# An antibody Fv against a DUF2442 domain

The surface covered by this binder combined a short strand and the loop after it with a neighbouring helical stretch that led into another strand. It offered nonpolar side chains, exposed backbone groups and a positively charged cluster of lysine and arginine. It belonged to a DUF2442 domain-containing protein from Bacteroidota, and the binder was an antibody Fv.

Target sequence: MNKITKISISEPYKLLCFFNNGEQRILDLEKILDPEKKFVSKVLTVNTFKKVRIDSFGGVSWEGVAEMKDLDGRIIPCDYDICPDFAYLNSTPI

Starting design: VH: QVQLQESGPGLVEPSGTLSLTCAVSGGSVSSDYYWTWVRQTPGTGLEWIGEIYYTGVTSYNPSLKSRVTISVDKSKNQFSLKLSSVIAADTAAYYCARLGDENLYFDYWGQGTLVTVSS VL: DIQMTQSPSSLSASVGDRVSITCRASQNIENYLNWYQQKPGKAPKLLINAANKLQSGVPSRVSGSGSGTDFTLTISSLQSEDFATYYCQQGYDFSLTFGQGTKVEIK

Modelled complex:
Amino acid sequence: MNKITKISISEPYKLLCFFNNGEQRILDLEKILDPEKKFVSKVLTVNTFKKVRIDSFGGVSWEGVAEMKDLDGRIIPCDYDICPDFAYLNSTPI
Amino acid sequence: QVQLQESGPGLVEPSGTLSLTCAVSGGSVSSDYYWTWVRQTPGTGLEWIGEIYYTGVTSYNPSLKSRVTISVDKSKNQFSLKLSSVIAADTAAYYCARLGDENLYFDYWGQGTLVTVSS
Amino acid sequence: DIQMTQSPSSLSASVGDRVSITCRASQNIENYLNWYQQKPGKAPKLLINAANKLQSGVPSRVSGSGSGTDFTLTISSLQSEDFATYYCQQGYDFSLTFGQGTKVEIK
Repeated sequence: MNKITKISISEPYKLLCFFNNGEQRILDLEKILDPEKKFVSKVLTVNTFKKVRIDSFGGVSWEGVAEMKDLDGRIIPCDYDICPDFAYLNSTPI
Repeated sequence: QVQLQESGPGLVEPSGTLSLTCAVSGGSVSSDYYWTWVRQTPGTGLEWIGEIYYTGVTSYNPSLKSRVTISVDKSKNQFSLKLSSVIAADTAAYYCARLGDENLYFDYWGQGTLVTVSS
Repeated sequence: DIQMTQSPSSLSASVGDRVSITCRASQNIENYLNWYQQKPGKAPKLLINAANKLQSGVPSRVSGSGSGTDFTLTISSLQSEDFATYYCQQGYDFSLTFGQGTKVEIK
């Protein structure tokens, strides 16, 4: 199972990801995120992008950038996530 | 009120590693701010080196990224800078600073420490 | 990287003078421009963020203006504590960059 253990911002909108298998890979968010999808334009801003973190599943996350509905139909904030397997498959080795 | 204080050796031999620590008081490194290193020389002026978020995510100046490591020690409320393979041009005053949450500006600075690279 | 160019590099002025310092960005940075004051042997001190937003404790004789690529710091009536070096800094890009500084000296 792929898990990211460390992240560094290597270039604008690119993450150097350290994987639990010892690999280092570049994830280019401008290439892999579709600007037509919800919330991508928020992720691809300098201040928001720099607040990236590793979530509990070993994936990439931006806290509070996305939205969801609770059981009462209210819109509440949630995280924008990229799962670790998607990040691995869509990154390139250094 | 947040206060930052640099510490570390003031003299480093060429090809060695510059190592500095910034102690944070009056606030927490585990806050929603970036903890940053900036240096200053007469030749290059003020130069952003890089920053770290308390979760360990780093961002580095592209011109230095191959030689720079910034880390955070939450238990000591400190963050640190290592710059490897130093040369004379790395002689500078080094500051730690806090990068603002909403806009990217430096609102709190350490007093600075001079590091000299000499043979 | 976004280059920040300050003008002039230095100026001489007397107490009571009005002084202006300009900062030009190599590309549009909207209003993400910050100004700092630095005295010898001290760290820079933030004066203005977002081109024109004065920091708490900064005297009202200090003001900032501009947007896009051209920005100005103005001190309307220079005081003895204003003799220092001033730096602009852009907060627009991933790589944060500073101007080369403007030294304000007593005439």

Every structure and outcome described here was computed, and none was measured in an experiment. Binder residues carry H: for the heavy chain or L: for the light chain, while target residues have no prefix. Numbering is sequential along each chain and follows no antibody scheme.

## CDR-L3 between the target's loop and helix

The first variant carried L:F94Y. In the starting design, L:Phe94 of CDR-L3 rested against Ile9, Pro12 and Tyr13 from the target's strand and loop, and against Val46, Phe49 and Lys50 from its helical stretch. Predicted affinity fell sharply. The complex could not be modelled with confidence, so no new contacts could be read. Tyrosine adds only a hydroxyl, which may have found neither room nor a hydrogen-bond partner in these largely nonpolar surroundings.

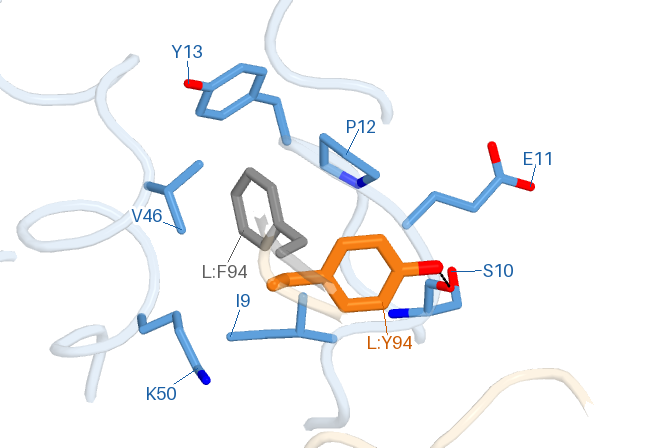
L:F94Y is shown with Ile9, Ser10, Glu11, Pro12, Tyr13, Val46 and Lys50, with the old side chain gray, the new one orange and target residues blue. Throughout, dashed lines are the polar contacts of just the one model drawn; the text counts only contacts that most of the models share.

Again from the starting design, L:F94W replaced the same phenyl ring with an indole. This variant was predicted to bind far worse, and its placement on the target was uncertain. Tryptophan is aromatic and largely hydrophobic, but it may have been too wide for the space between loop and helix.

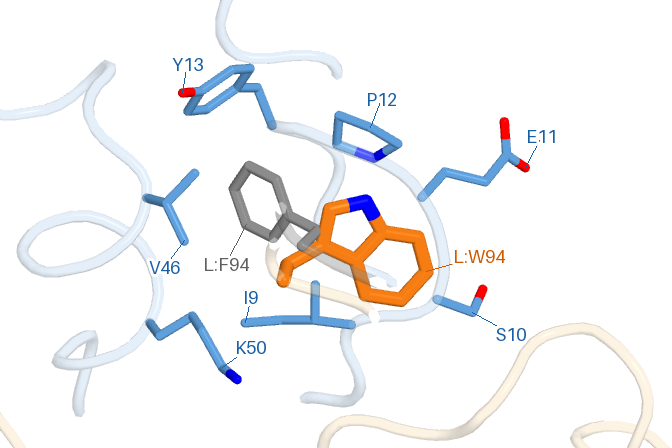
L:F94W is shown among target residues including Ile9, Pro12, Tyr13 and Val46.

L:F94N put a small polar amide where the ring had met Ile9, Phe49 and their neighbours. The result was a large predicted loss, with no reliable pose. Asparagine probably left much of the nonpolar surface uncovered, while its amide would have been costly to take out of water.

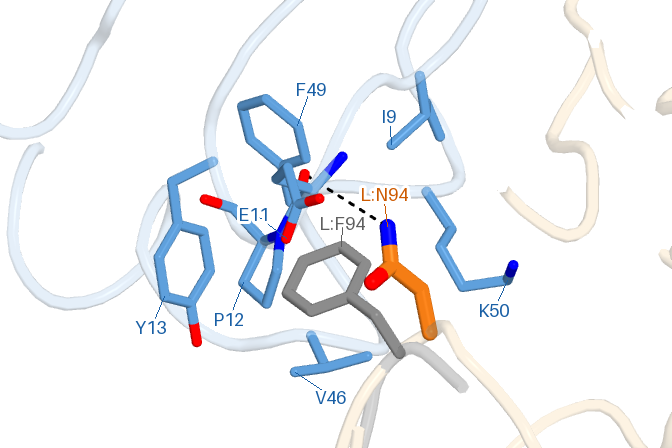
L:F94N appears with nearby target residues including Ile9, Tyr13, Phe49 and Lys50.

With L:F94D, a carboxylate took the ring's place against that patch. Predicted affinity was much lower, and the starting design remained the best design so far. No trustworthy complex emerged, but a likely explanation is lost packing together with the cost of burying a charge, even with Lys50 nearby.

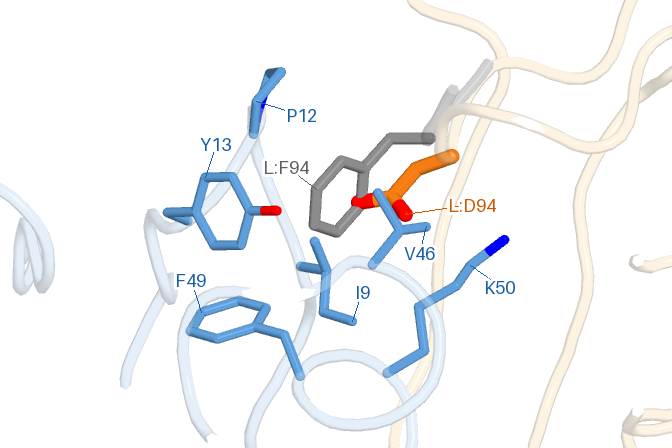
L:F94D is laid onto the earlier design's pose, beside Ile9, Pro12, Tyr13, Val46, Phe49 and Lys50.

## Around the target's helical stretch

H:E102K/H:L104G changed two residues of CDR-H3. The backbone of H:Glu102 had hydrogen-bonded to Asn47, while H:Leu104 had only brushed Val46, Asn47 and Lys50. Predicted affinity fell, and the pair was not kept. H:Lys102 made only marginal contact with Asn47, and H:Gly104 had no consistent contact with the target. A positive charge near the target's lysines may have been unfavorable, or glycine may have loosened the loop; the two effects could not be separated.

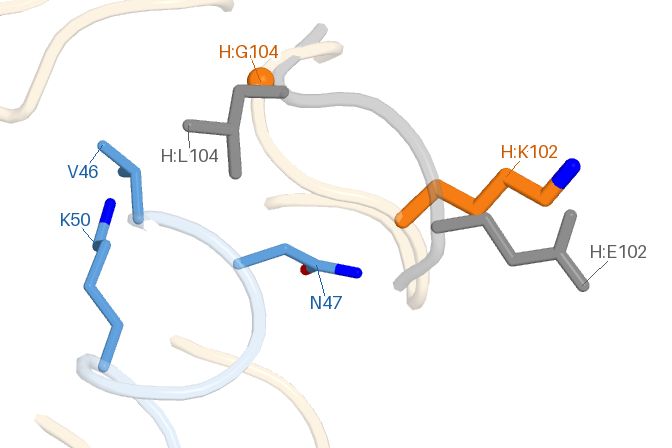
H:E102K/H:L104G is shown with Val46, Asn47 and Lys50 of the target.

In CDR-H1, H:Y34F removed the hydroxyl from H:Tyr34, which had leaned on Lys50 and hydrogen-bonded to the backbone of Lys50 and Lys51. Predicted affinity rose, making this the best design so far, and the swap was carried forward. H:Phe34 still lay against Lys50, but the hydrogen bonds were gone, as was one from the backbone of H:Asp101 to Asn47. The contacts alone did not explain the gain. Possibly the hydroxyl's bonds had not repaid the cost of stripping away its water.

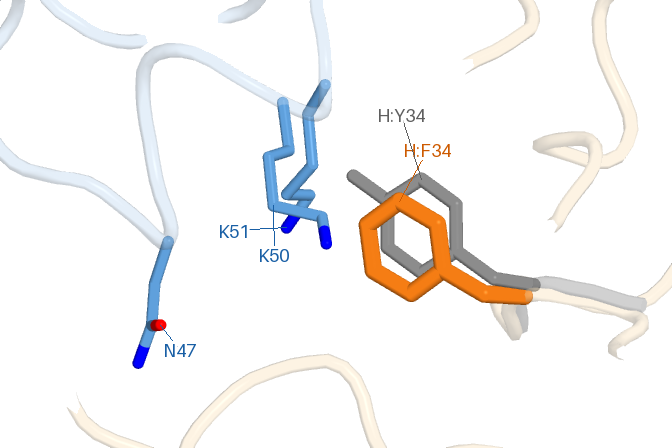
H:Y34F is shown next to Asn47, Lys50 and Lys51.

L:F94D was then tried in the design carrying H:Phe34, again removing the ring that lay against Ile9, Pro12, Tyr13, Val46, Phe49 and Lys50. A large predicted loss followed, without a dependable pose, and L:Phe94 stayed. The heavy-chain change apparently could not make up for losing this nonpolar contact.

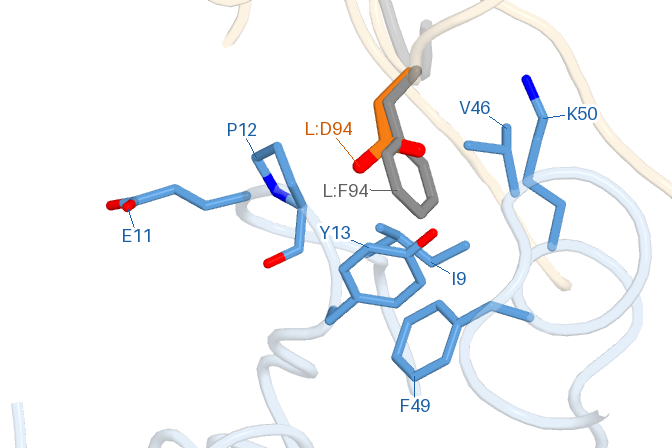
L:F94D is superimposed on the earlier design's pose, with target residues including Ile9, Pro12, Tyr13 and Phe49.

## The target's strand and the rim of the interface

H:G56E added an acidic side chain in CDR-H2, where H:Gly56 had just grazed Ile7. Predicted affinity was essentially unchanged, and glycine was retained. H:Glu56 likewise hardly reached Ile7, although elsewhere the backbone bond from H:Asp101 to Asn47 returned. The new side chain probably faced solvent.

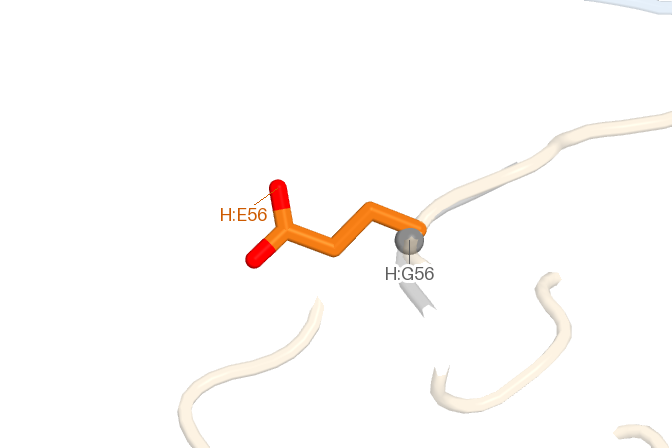
H:G56E is shown with no target residue close enough to be drawn.

H:T58I/L:D93E altered both chains. H:Thr58 had hydrogen-bonded to Ser8 through both its backbone and its side chain, and had paired backbone to backbone with Ile9; L:Asp93 had only skimmed Val46. The variant was predicted to bind far worse and was set aside. H:Ile58 kept the bond to Ile9 but lost those to Ser8, and framework residue H:Lys65 lost its bond to the backbone of Ser10. H:Val57 gained contact with Ile9, while L:Glu93 stayed at the fringe of Val46. Because isoleucine has no hydroxyl, disrupted bonding along the strand is a plausible cause, though neither swap was tested alone.

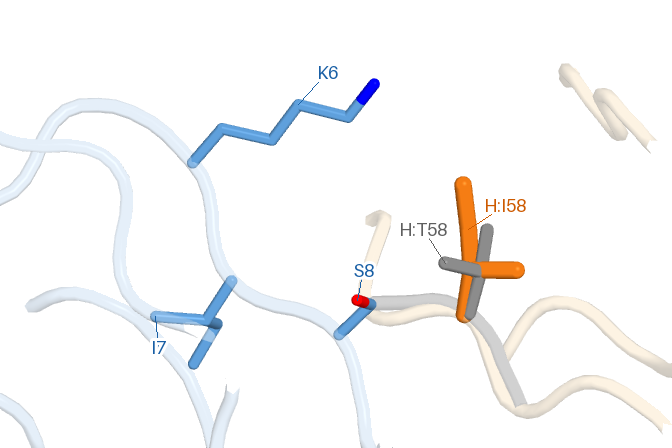
H:T58I is shown alongside Lys6, Ile7 and Ser8.

L:Y92F took the hydroxyl off L:Tyr92, a CDR-L3 residue in faint contact with Val46. Predicted affinity stayed about level, so the swap was not adopted. L:Phe92 was just as peripheral, and the hydrogen bond from H:Tyr54 to Arg53 disappeared. This suggested that neither the hydroxyl nor that bond contributed much.

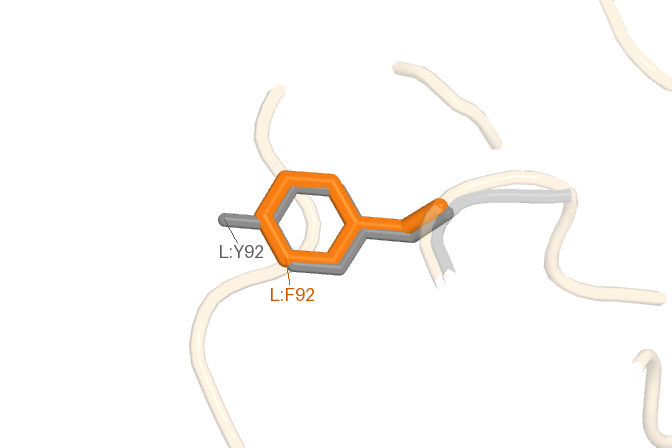
L:Y92F appears without target residues, as none lay near enough to draw.

## CDR-H2 and its neighbours around Ile9

H:S59Y placed a large phenolic side chain where the small H:Ser59 had sat against Ile9. Predicted affinity fell steeply, and the swap was discarded. The pose was too uncertain for contacts to supply a reason. One possibility is that the hydroxyl, held far out on a rigid ring, reached a spot that could not accommodate it.

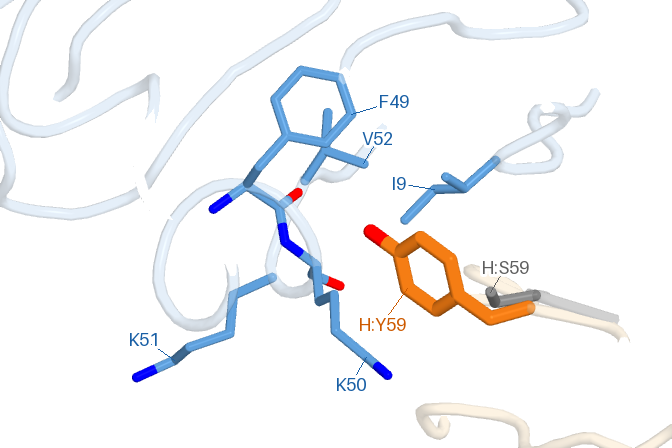
H:S59Y is overlaid on the earlier design's pose, with Ile9, Phe49, Lys50, Lys51 and Val52.

H:S59F replaced the same serine beside Ile9 with a plain phenyl ring. This brought a predicted gain, and the variant became the best design so far. H:Phe59 lay against Ile9, H:Val57 now did so too, and H:Glu51 added close contact with Lys50, while the bond from H:Tyr54 to Arg53 was lost. Snugger packing may account for the gain. The contrast with tyrosine pointed to the hydroxyl at the ring's tip, more than the ring itself, as the earlier difficulty.

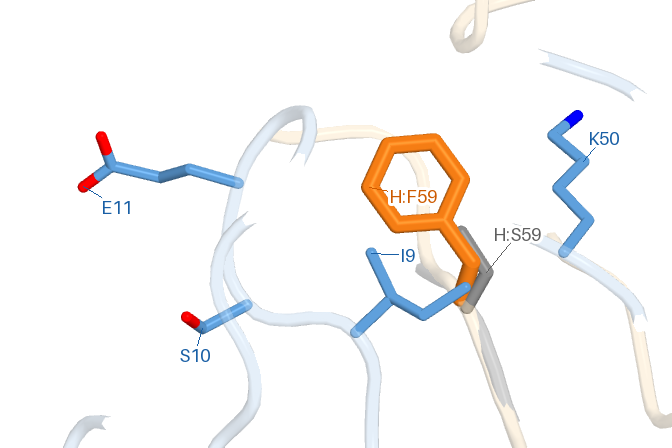
H:S59F is shown with Ile9, Ser10, Glu11 and Lys50.

H:V57I/H:L104Q was built on that design. H:Val57 had nestled against Ile7, Ile9 and Val52, and H:Leu104 by then rested on Asn47. Predicted affinity was far lower, and neither swap was kept. H:Ile57 made only glancing contact with Lys50 and Val52. H:Thr55 came away from Arg53, H:Thr58 lost its backbone bond to Ser8, and H:Glu51 lost its packing against Lys50. In exchange, H:Gln104 hydrogen-bonded to Lys50, H:Phe59 met Lys50, and H:Asp32 gained packing and a backbone hydrogen bond with Lys51. The bulkier isoleucine may have pushed CDR-H2 off the strand, or glutamine may have drawn the binder toward the helix.

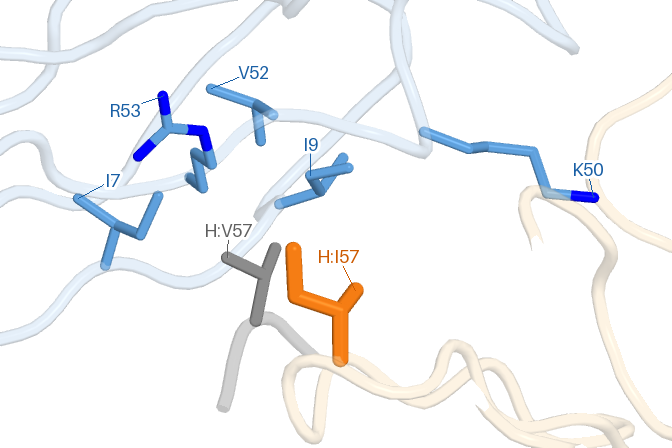
H:V57I is shown with Ile7, Ile9, Lys50, Val52 and Arg53.

H:F59N/H:E102D exchanged the ring lying on Ile9 for a small amide and shortened the acidic residue whose backbone had bonded to Asn47. The variant was predicted to bind better and became the best design so far, with both swaps carried forward. H:Asn59 still touched Ile9 closely, whereas H:Asp102 scarcely met Asn47. The salt bridge from H:Asp32 to Lys51 was lost, along with the packing of H:Glu51 against Lys50 and of H:Val57 against Ile9. These losses did not explain the result, and neither swap could be credited alone. A ring at H:59 was evidently not required.

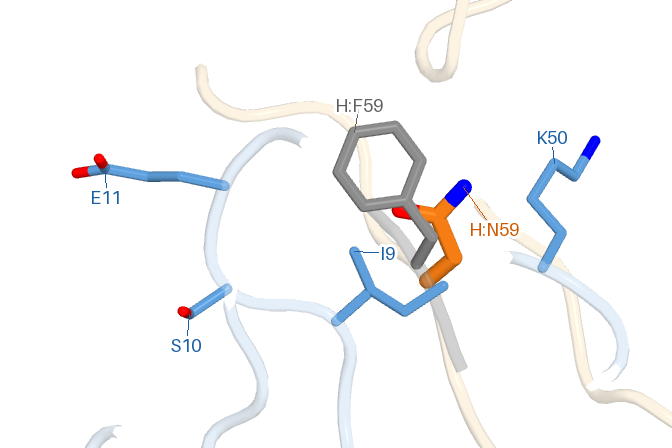
H:F59N appears beside Ile9, Ser10, Glu11 and Lys50.

## The edge of CDR-L3

L:D93L put a hydrophobic side chain in place of L:Asp93, which had made only light contact with Val46. There was a large predicted loss, and aspartate was retained. L:Leu93 settled against Glu11, and the binder shifted on the target. H:Val57 left Ile7 and Val52, and H:Thr58 lost its backbone bond to Ser8. Meanwhile, H:Asp32 regained its salt bridge to Lys51, H:Glu51 pressed against Lys50, and H:Leu104 met Val46. Leucine seems to have favored a pose that traded useful strand contacts for less valuable ones on the helix.

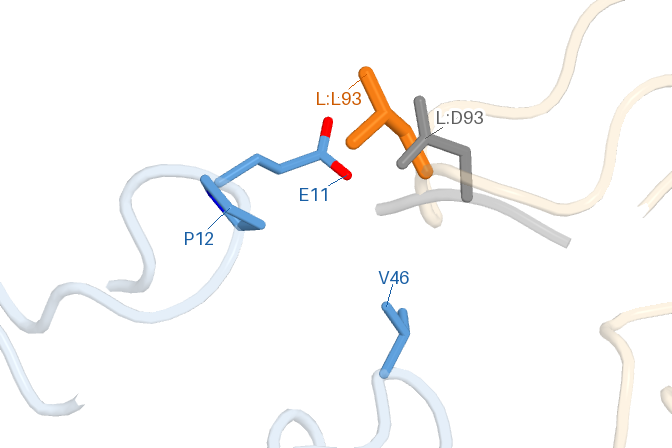
L:D93L is shown with Glu11, Pro12 and Val46.

## The whole interface

The best design overall carried H:Y34F/H:S59N/H:E102D relative to the start. Its predicted affinity was much higher than that of the starting design, and its interface was modelled with confidence.

Final design: VH: QVQLQESGPGLVEPSGTLSLTCAVSGGSVSSDYFWTWVRQTPGTGLEWIGEIYYTGVTNYNPSLKSRVTISVDKSKNQFSLKLSSVIAADTAAYYCARLGDDNLYFDYWGQGTLVTVSS VL: DIQMTQSPSSLSASVGDRVSITCRASQNIENYLNWYQQKPGKAPKLLINAANKLQSGVPSRVSGSGSGTDFTLTISSLQSEDFATYYCQQGYDFSLTFGQGTKVEIK

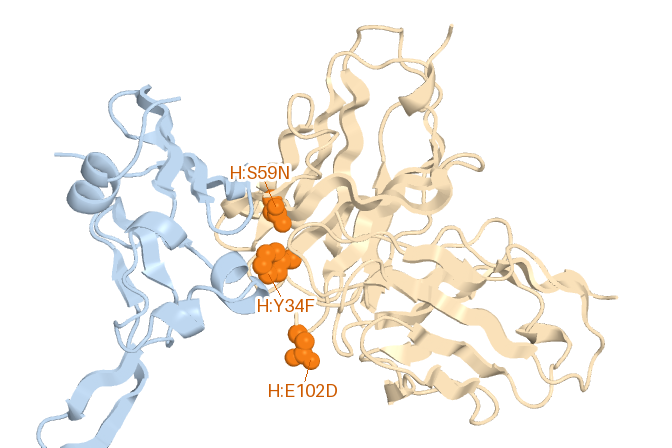
The whole final complex is shown with the target pale blue, the binder pale orange and the side chains that differ from the start as orange spheres.

The predictions favored phenylalanine at L:94, set against Ile9, Pro12, Tyr13, Val46, Phe49 and Lys50. They also favored CDR-H2 lying close along the target's strand. In the final design, H:Thr58 paired with the backbone of Ile7 and Ile9 and bonded to Ser8, the compact H:Val57 covered Ile7 and Val52, and H:Lys65 reached the backbone of Ser10. At H:59, phenylalanine improved on serine, and asparagine together with H:Asp102 did better still.

Over the basic cluster, the preferred arrangement had a ring without a hydroxyl at H:34, against Lys50 and Lys51. Beside it, H:Glu51 formed a salt bridge with Lys50, H:Tyr53 lay on Lys51 and H:Thr55 on Arg53, although these positions were never varied. The peripheral swaps at H:56 and L:92 made little difference.

The predictions argued against larger, more polar or charged residues at L:94, tyrosine at H:59 and leucine at L:93. Isoleucine at H:57 or H:58 and lysine at H:102 were also suspect, but each was tested only with a partner swap that could share the blame. More broadly, they favored preserving the hydrogen bonds to Ser8: every variant seen to lose one had much lower predicted affinity, whatever contacts it gained elsewhere.